Researcher: How does a small protein grip a surface that offers a few hydrophobic side chains on a helix and, beside them, a glycine-rich loop that is mostly bare backbone? That is the problem posed by this site on a response regulator from Chitinophagaceae.

The target sequence, possibly one domain of the protein, is: MNNELKILAVGYNEAIMEVILRLLNKQEGWSGKVALSRDAAESLFRSEPFDAVLLCAGVSKEEGQELRELFKQLHPQAKVIRHYGGGSGLLENEIRAAFEHNK

The starting design, a 70-residue minibinder, is: SILLRFYLSLLEQMRENVPPAHAERIKREIRRIAAEAPNPAEDYVRLFERDIGFSKEDLEQLFRAWLAKQ

This is the structural model for those sequences.
């Protein structure tokens, strides 16, 4: 019942975020949503529980820190991960490492 | 050299998620591939798979989206 990881991917490049969404939804047991703006990210994070947030293309280091602080205040147990680079194996490894011992 | 323009554009779009020193090295490699490689398309893909983590499938999807906006 609680086997699905809910992941919010925040990034401001539409084409790159389409790739990220495909990769997230490709993984069994994961459910991804994308926020293409800071306002959308905050609204989505406030409206439903996410297990992880990925900070992706277009989110500056400064804005990423601000979002990390906000999300920590709202849901201290949510993992906030800076996604390095593109996709495939690196993305999966980043997320699995954060939740390695939860199942 | 449409592929050159695409890969330089993609690297710029990734600048917040790639360390600056890596971005500069990758940019130099993109330009070297354009100038010297017998099979530039394959070398670009290997570079981005290795150093940024986009698969060939990812790059094809990104290229189609980029091309549609040109």
């Amino acid at each position: 019942m609680n086997n699905e990881l809910k992941i919010l991917a925040v990034g401001y490049n539409e084409a790159i975020m389409e790739v990220i969404l495909r990769l997230l939804n490709k993984q069994e047991g994961w459910s991804g949503k994308v926020a293409l703006s800071r306002d959308a990210a905050e609204s989505l994070f406030r409206s439903e529980p996410f297990d992880a947030v990925l900070l992706c293309a277009g989110v500056s280091k400064e804005e990423g820190q601000e979002l990390r602080e906000l999300f920590k205040q709202l849901h201290p147990q949510a993992k906030v991960i800076r996604h390095y680079g593109g996709g495939s194996g690196l993305l999966e490894n980043e997320i699995r490492a954060a939740f390695e011992h939860n199942k | 050299s449409i592929l050159l323009r695409f890969y330089l554009s993609l690297l710029e779009q990734m600048r917040e998620n790639v360390p600056p020193a890596h971005a500069e090295r990758i940019k130099r490699e993109i330009r070297r591939i354009a100038a010297e490689a017998p099979n530039p398309a394959e070398d670009y893909v290997r570079l981005f798979e290795r150093d940024i983590g986009f698969s060939k499938e990812d790059l094809e999807q990104l290229f189609r989206a980029w091309l549609a906006k040109q």

Modeller: Every structure and binding effect here comes from computational prediction, not laboratory measurement. Each trial makes one mutation in the baseline, meaning the best design so far.

Researcher: The binder's Asp58 rests against the target's Val19 and forms a salt bridge with its Arg22. Following D58N, how does binding compare with the baseline?

Modeller: It is predicted to be worse, so Asp58 stays. The variant has no reliable placement on the target. Asparagine is similar in size but neutral, which suggests that the charge facing Arg22 matters.

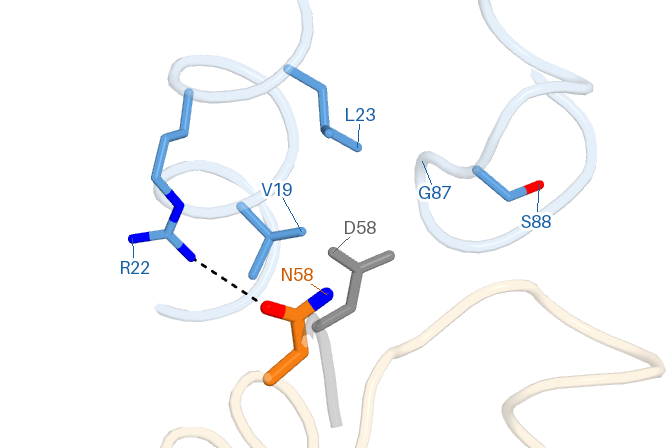
D58N near target Val19 and Arg22, with the old side chain gray, the new one orange and target residues blue. Dashes in these pictures mark polar contacts in a single prediction; the text follows the consensus of the predictions, so the two can differ.

Researcher: Glu16, in a binder loop, touches the target's Ser60. What does E16Y do to affinity?

Modeller: It raises predicted affinity greatly, and Tyr16 enters the baseline. The ring lies across target Gly58, Val59 and Ser60, probably covering this exposed loop better than a flexible, charged side chain can.

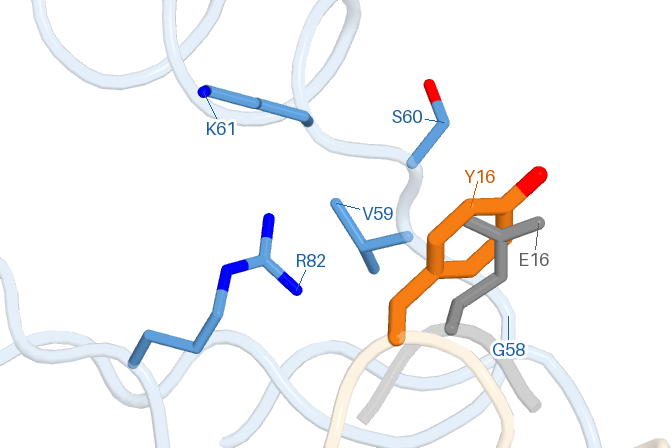
E16Y beside target Gly58, Val59 and Ser60.

Researcher: Leu62, on the binder's fourth helix, packs against target Ala15, Ile16 and Val19. Is L62Y expected to enhance or reduce affinity?

Modeller: It is expected to reduce it sharply, and Leu62 is kept. No dependable bound arrangement emerges. Tyrosine may be too bulky for this small hydrophobic patch.

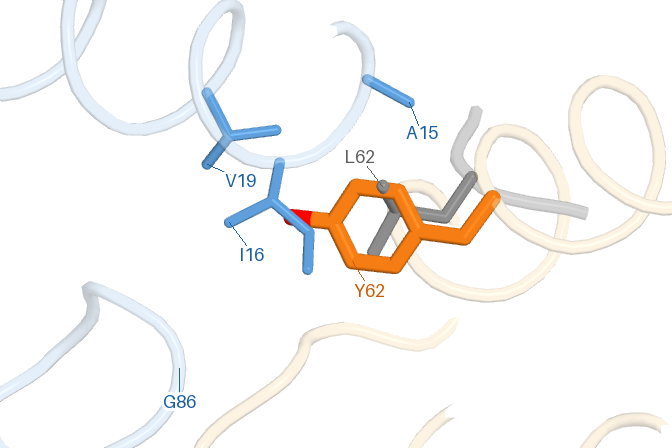
L62Y facing target Ala15, Ile16 and Val19.

Researcher: The binder's loop residue Phe54 contacts target Val19 and Gly86. Does F54D undermine what the baseline does well?

Modeller: Yes, severely in the prediction, so it is dropped. Asp54 hydrogen-bonds to the backbone of target Gly87, Ser88 and Gly89, but the ring's packing disappears, as does a backbone bond from binder Ile52 to Gly86. The new bonds apparently cannot pay for that, perhaps because a carboxylate is costly to pull from water.

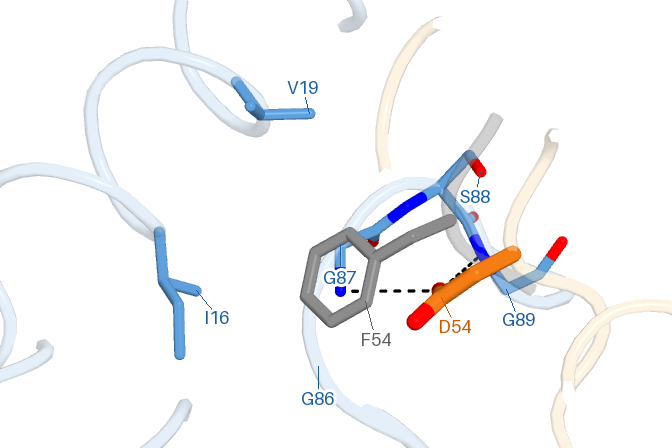
F54D with target Val19 and Gly86 through Gly89.

Researcher: The binder's Tyr16 covers target Gly58 through Ser60. Should I expect Y16F to boost binding?

Modeller: No, expect little change, and Tyr16 stays. Phenylalanine covers the same residues and shows a backbone hydrogen bond with target Arg82. The hydroxyl seems dispensable here.

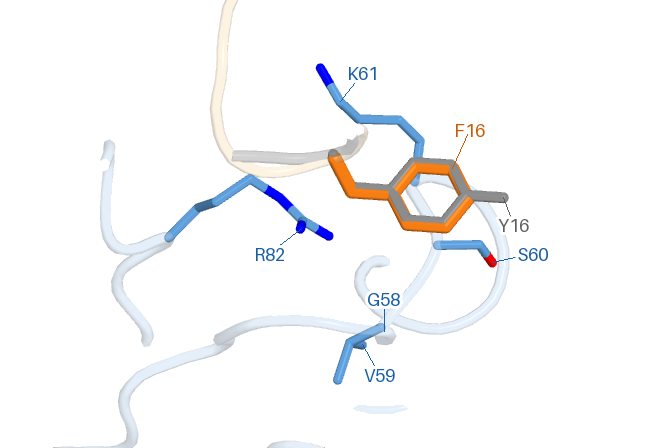
Y16F near target Gly58, Val59, Ser60 and Arg82.

Researcher: With Y16Q replacing that same ring on Gly58 through Ser60, would the binder hold on more firmly?

Modeller: No, less firmly according to the prediction, and the baseline stands. Gln16 touches Ser60 and bonds to its backbone, but leaves Gly58 and Val59. A new salt bridge from binder Glu57 to target Arg22 does not compensate. Taken together, the variants at position 16 point to the value of a broad aromatic face.

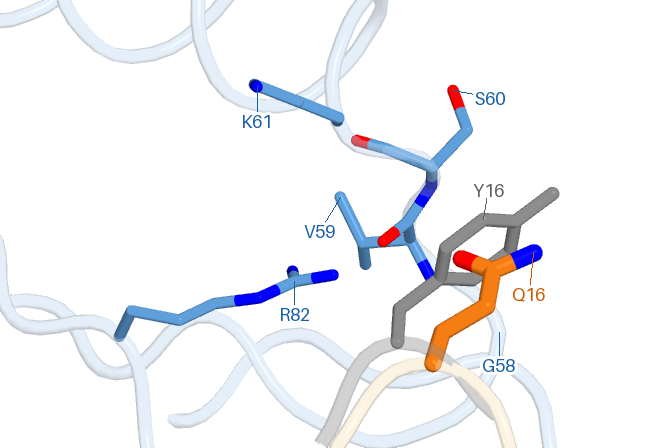
Y16Q beside target Gly58, Val59 and Ser60.

Researcher: Back to the binder's Phe54, against target Val19 and Gly86. How does the design compare after F54Y?

Modeller: It is predicted to bind better, and Tyr54 is carried forward. The ring packs on Gly86 but no longer on Val19. The hydroxyl may suit the polar backbone nearby, though these contacts alone do not explain the gain.

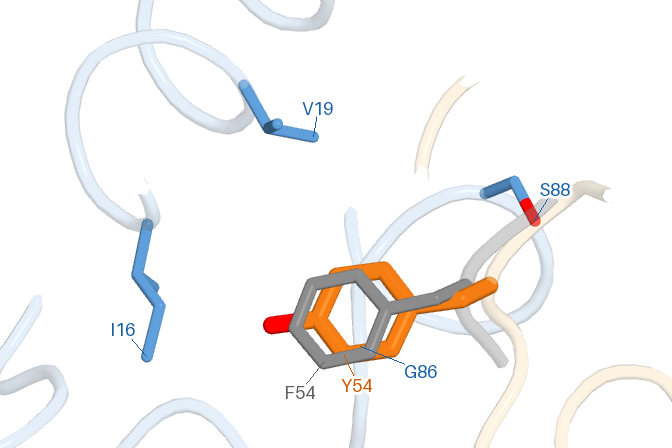
F54Y near target Val19 and Gly86.

Researcher: The binder's Tyr54 now rests on target Gly86. What does Y54K do to affinity?

Modeller: It reduces predicted affinity heavily, so Tyr54 remains. The complex is too uncertain to read contacts from. Lysine brings a charge and no flat ring, probably a poor match for glycine backbone.

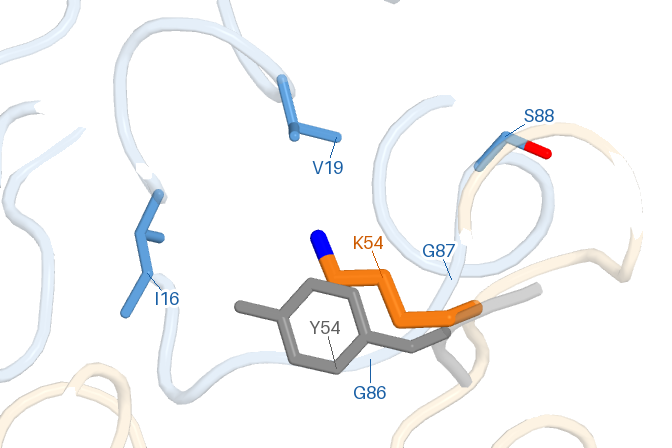
Y54K near target Val19, Gly86 and Gly87.

Researcher: Is Y54R, replacing the same ring on Gly86, expected to be enhancing or reducing?

Modeller: Strongly reducing, by the prediction, and it is discarded. Again the binder finds no convincing position. Arginine has a flat end group, but its charge and long, flexible stem may make it a poor substitute for a ring.

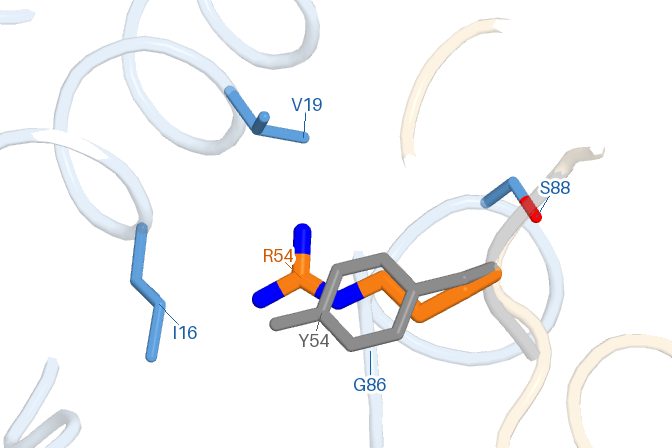
Y54R laid onto the earlier design's pose, near target Val19 and Gly86.

Researcher: Does Y54L undermine the baseline, with leucine in place of the tyrosine on Gly86?

Modeller: Yes, predicted binding falls a long way, and Tyr54 is retained. Leu54 touches target Val19 instead of Gly86. Binder Tyr16 also loses target Gly58, and binder Gln61 loses its hydrogen bond to target Arg22. Hydrophobicity alone seems insufficient at position 54; aromatic shape probably matters.

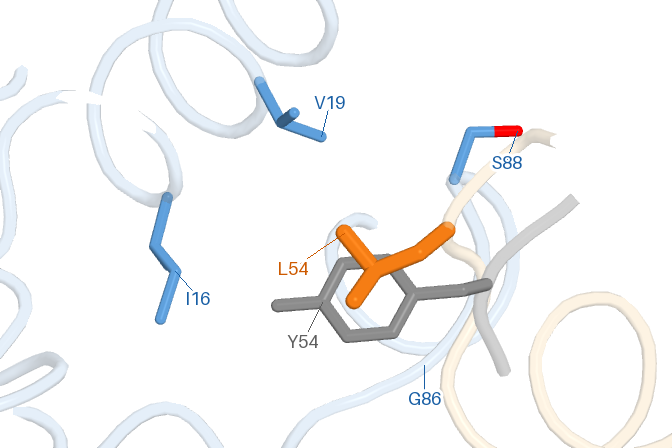
Y54L beside target Val19 and Gly86.

Researcher: The binder's Asp58 still touches target Val19 and pairs with Arg22. Should I expect a boost from D58P?

Modeller: No, expect a steep decline, so Asp58 stays. The prediction offers no trustworthy complex. Like asparagine, proline removes the charge, and it may also distort the fourth helix.

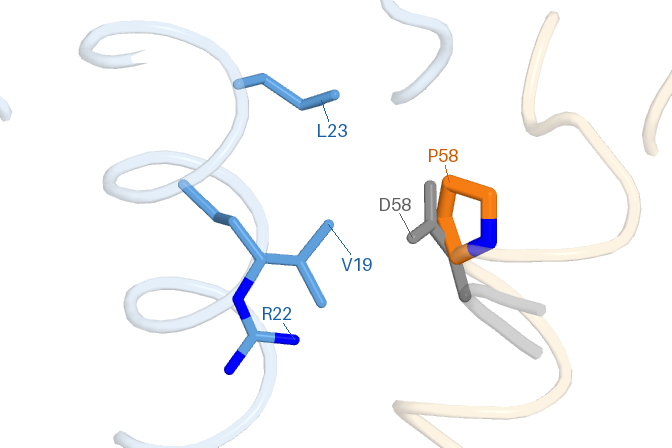
D58P near target Val19, Arg22 and Leu23.

Researcher: Ile52, on the binder's third helix, packs on target Gly85 and makes a backbone-to-backbone hydrogen bond with Gly86. Would I52A give a firmer hold?

Modeller: No, a far weaker one is predicted, and Ile52 is kept. The binding mode becomes uncertain. Alanine could still make the backbone bond, so the likelier loss is side-chain packing, against the target or within the binder.

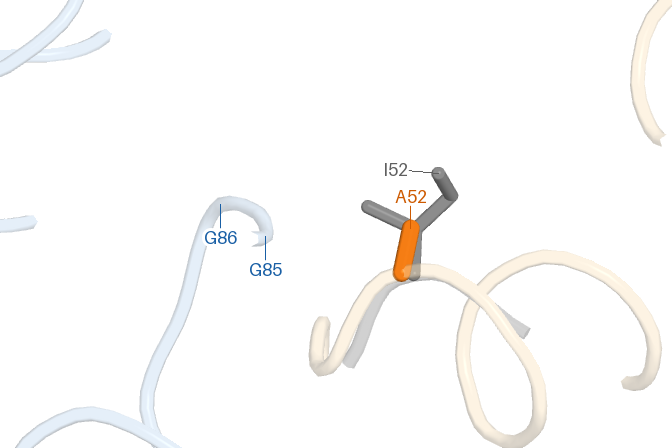
I52A beside target Gly85 and Gly86.

Researcher: And following I52Y, at that same contact with Gly85 and Gly86, how does the binder compare?

Modeller: It is predicted to bind far worse, with no credible docking, and the baseline is unchanged. Since both a smaller and a larger residue fare poorly, isoleucine's particular fit may be what counts.

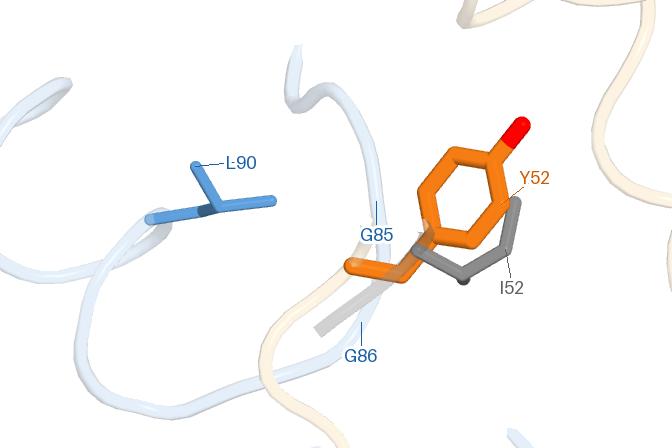
I52Y near target Gly85, Gly86 and Leu90.

Researcher: Met14, on the binder's first helix, touches target Gly85 in the baseline. What does M14L do to affinity?

Modeller: It raises predicted affinity substantially, and Leu14 joins the baseline. Leucine keeps the Gly85 contact while its surroundings shift: binder Asn17 gains packing on Gly85, binder Val18 and Pro19 pack on target Tyr84, and binder Ile52 loses its contacts with Gly85 and Gly86. The less flexible side chain may help seat the neighbouring binder loop.

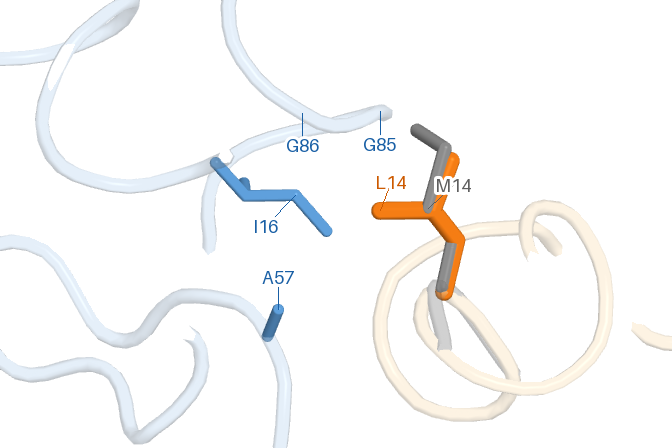
M14L near target Ile16, Ala57, Gly85 and Gly86.

Researcher: With the binder's Leu14 on target Gly85, is L14K expected to enhance or reduce affinity?

Modeller: A large reduction is expected, so Leu14 stays. No well-defined complex is predicted. Lysine probably puts a charge where the nonpolar methionine and leucine can be comfortably buried.

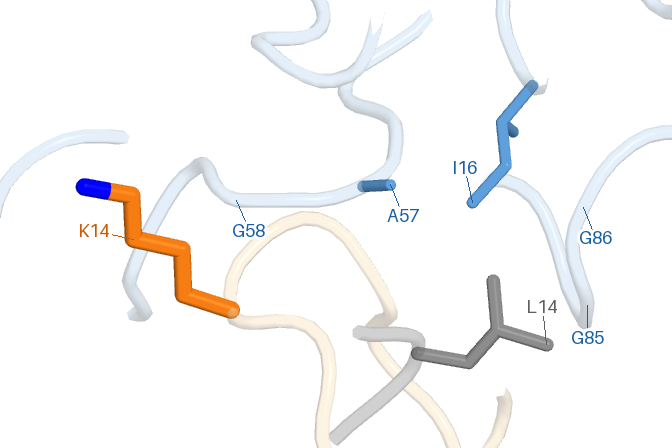
L14K laid onto the earlier design's pose, near target Ile16 and Gly85.

Researcher: In this baseline, the binder's Tyr54 packs on target Gly86 and also hydrogen-bonds to its backbone. Does Y54F undermine that?

Modeller: Yes, predicted binding is weaker, and Tyr54 is kept. Phe54 touches target Val19, Gly86 and Gly87, but the hydrogen bond is gone, and binder Asn17 loses its packing on Gly85. Tyrosine comes out ahead both before and after M14L, which suggests its hydroxyl is useful here.

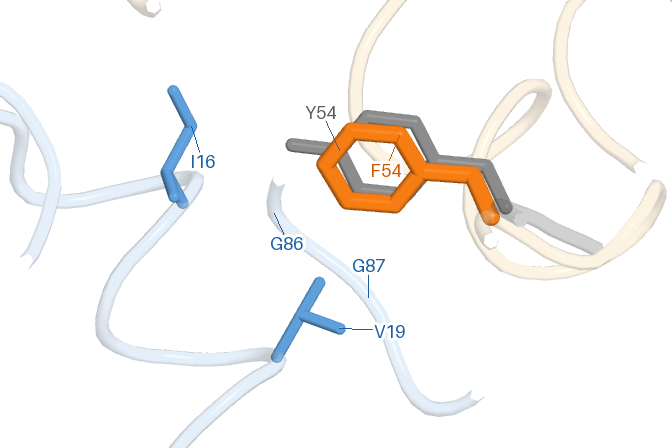
Y54F beside target Val19, Gly86 and Gly87.

Researcher: The binder's loop residue Asn17 hydrogen-bonds to the backbone of target Leu55, Ala57 and His83. It also packs on Cys56 and Gly85, and its own backbone bonds to Gly85. Should I expect N17H to boost binding?

Modeller: No, expect a major decline, so Asn17 remains. His17 keeps the bonds to His83 and Gly85 and adds others to Cys56 and Arg82, but gives up Leu55 and Ala57. Binder Leu14 loses Gly85, and binder Val18 and Asp51 lose target Tyr84. The larger ring probably cannot match the compact amide's geometry and displaces its neighbours.

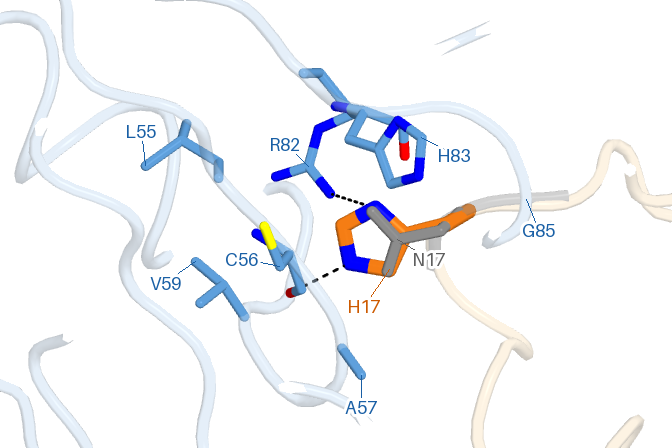
N17H among target Leu55, Cys56, Ala57, Arg82, His83 and Gly85.

Researcher: The binder's Leu62 still sits on target Ala15, Ile16 and Val19. Would L62T hold the target more firmly?

Modeller: No, much less firmly in the prediction, and Leu62 stays. Threonine only grazes those residues, and a new salt bridge from binder Lys69 to target Glu14 does not make up the difference. With tyrosine apparently too large and threonine too short and polar, leucine seems well matched to the patch.

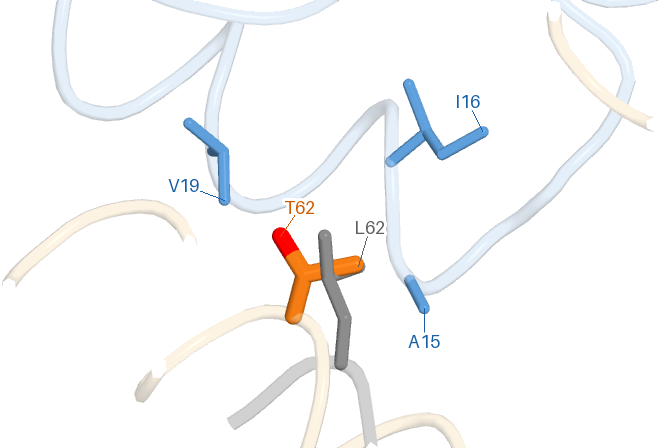
L62T facing target Ala15, Ile16 and Val19.

Researcher: Which design is best overall?

Modeller: The one carrying M14L, E16Y and F54Y. It is predicted to bind far better than the starting design, with a confidently modelled interface.

Its sequence is: SILLRFYLSLLEQLRYNVPPAHAERIKREIRRIAAEAPNPAEDYVRLFERDIGYSKEDLEQLFRAWLAKQ

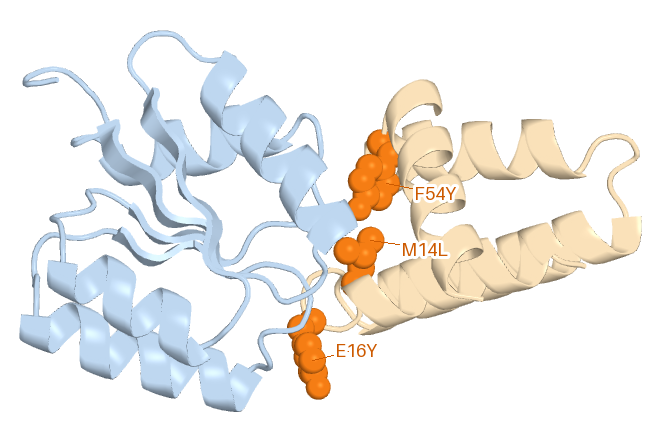
The whole final complex, with the target pale blue, the binder pale orange and the side chains that differ from the start as orange spheres.

Researcher: What does this target want from a binder?

Modeller: The predictions favor close-fitting side chains against its exposed backbone. Binder position 16 wants an aromatic ring, tyrosine or phenylalanine, over target Gly58 through Ser60. Position 54 prefers tyrosine, which can both cover Gly86 and hydrogen-bond to it. Asn17 supplies a compact amide for the backbone of Leu55, Ala57 and His83, while Leu14 provides nonpolar packing on Gly85.

On the target's helix, they favor binder Leu62 against Ala15, Ile16 and Val19, and a negative charge at binder position 58 opposite Arg22. Ile52 is also worth keeping, although its substitutions precede M14L and it makes no direct contact in the final model.

The predictions argue against charge at binder positions 14 and 54, losing the rings at 16 and 54, neutralizing Asp58, enlarging Asn17, and large size changes at 52 or 62. In these models, extra hydrogen bonds or salt bridges do not rescue a design that gives up its close packing.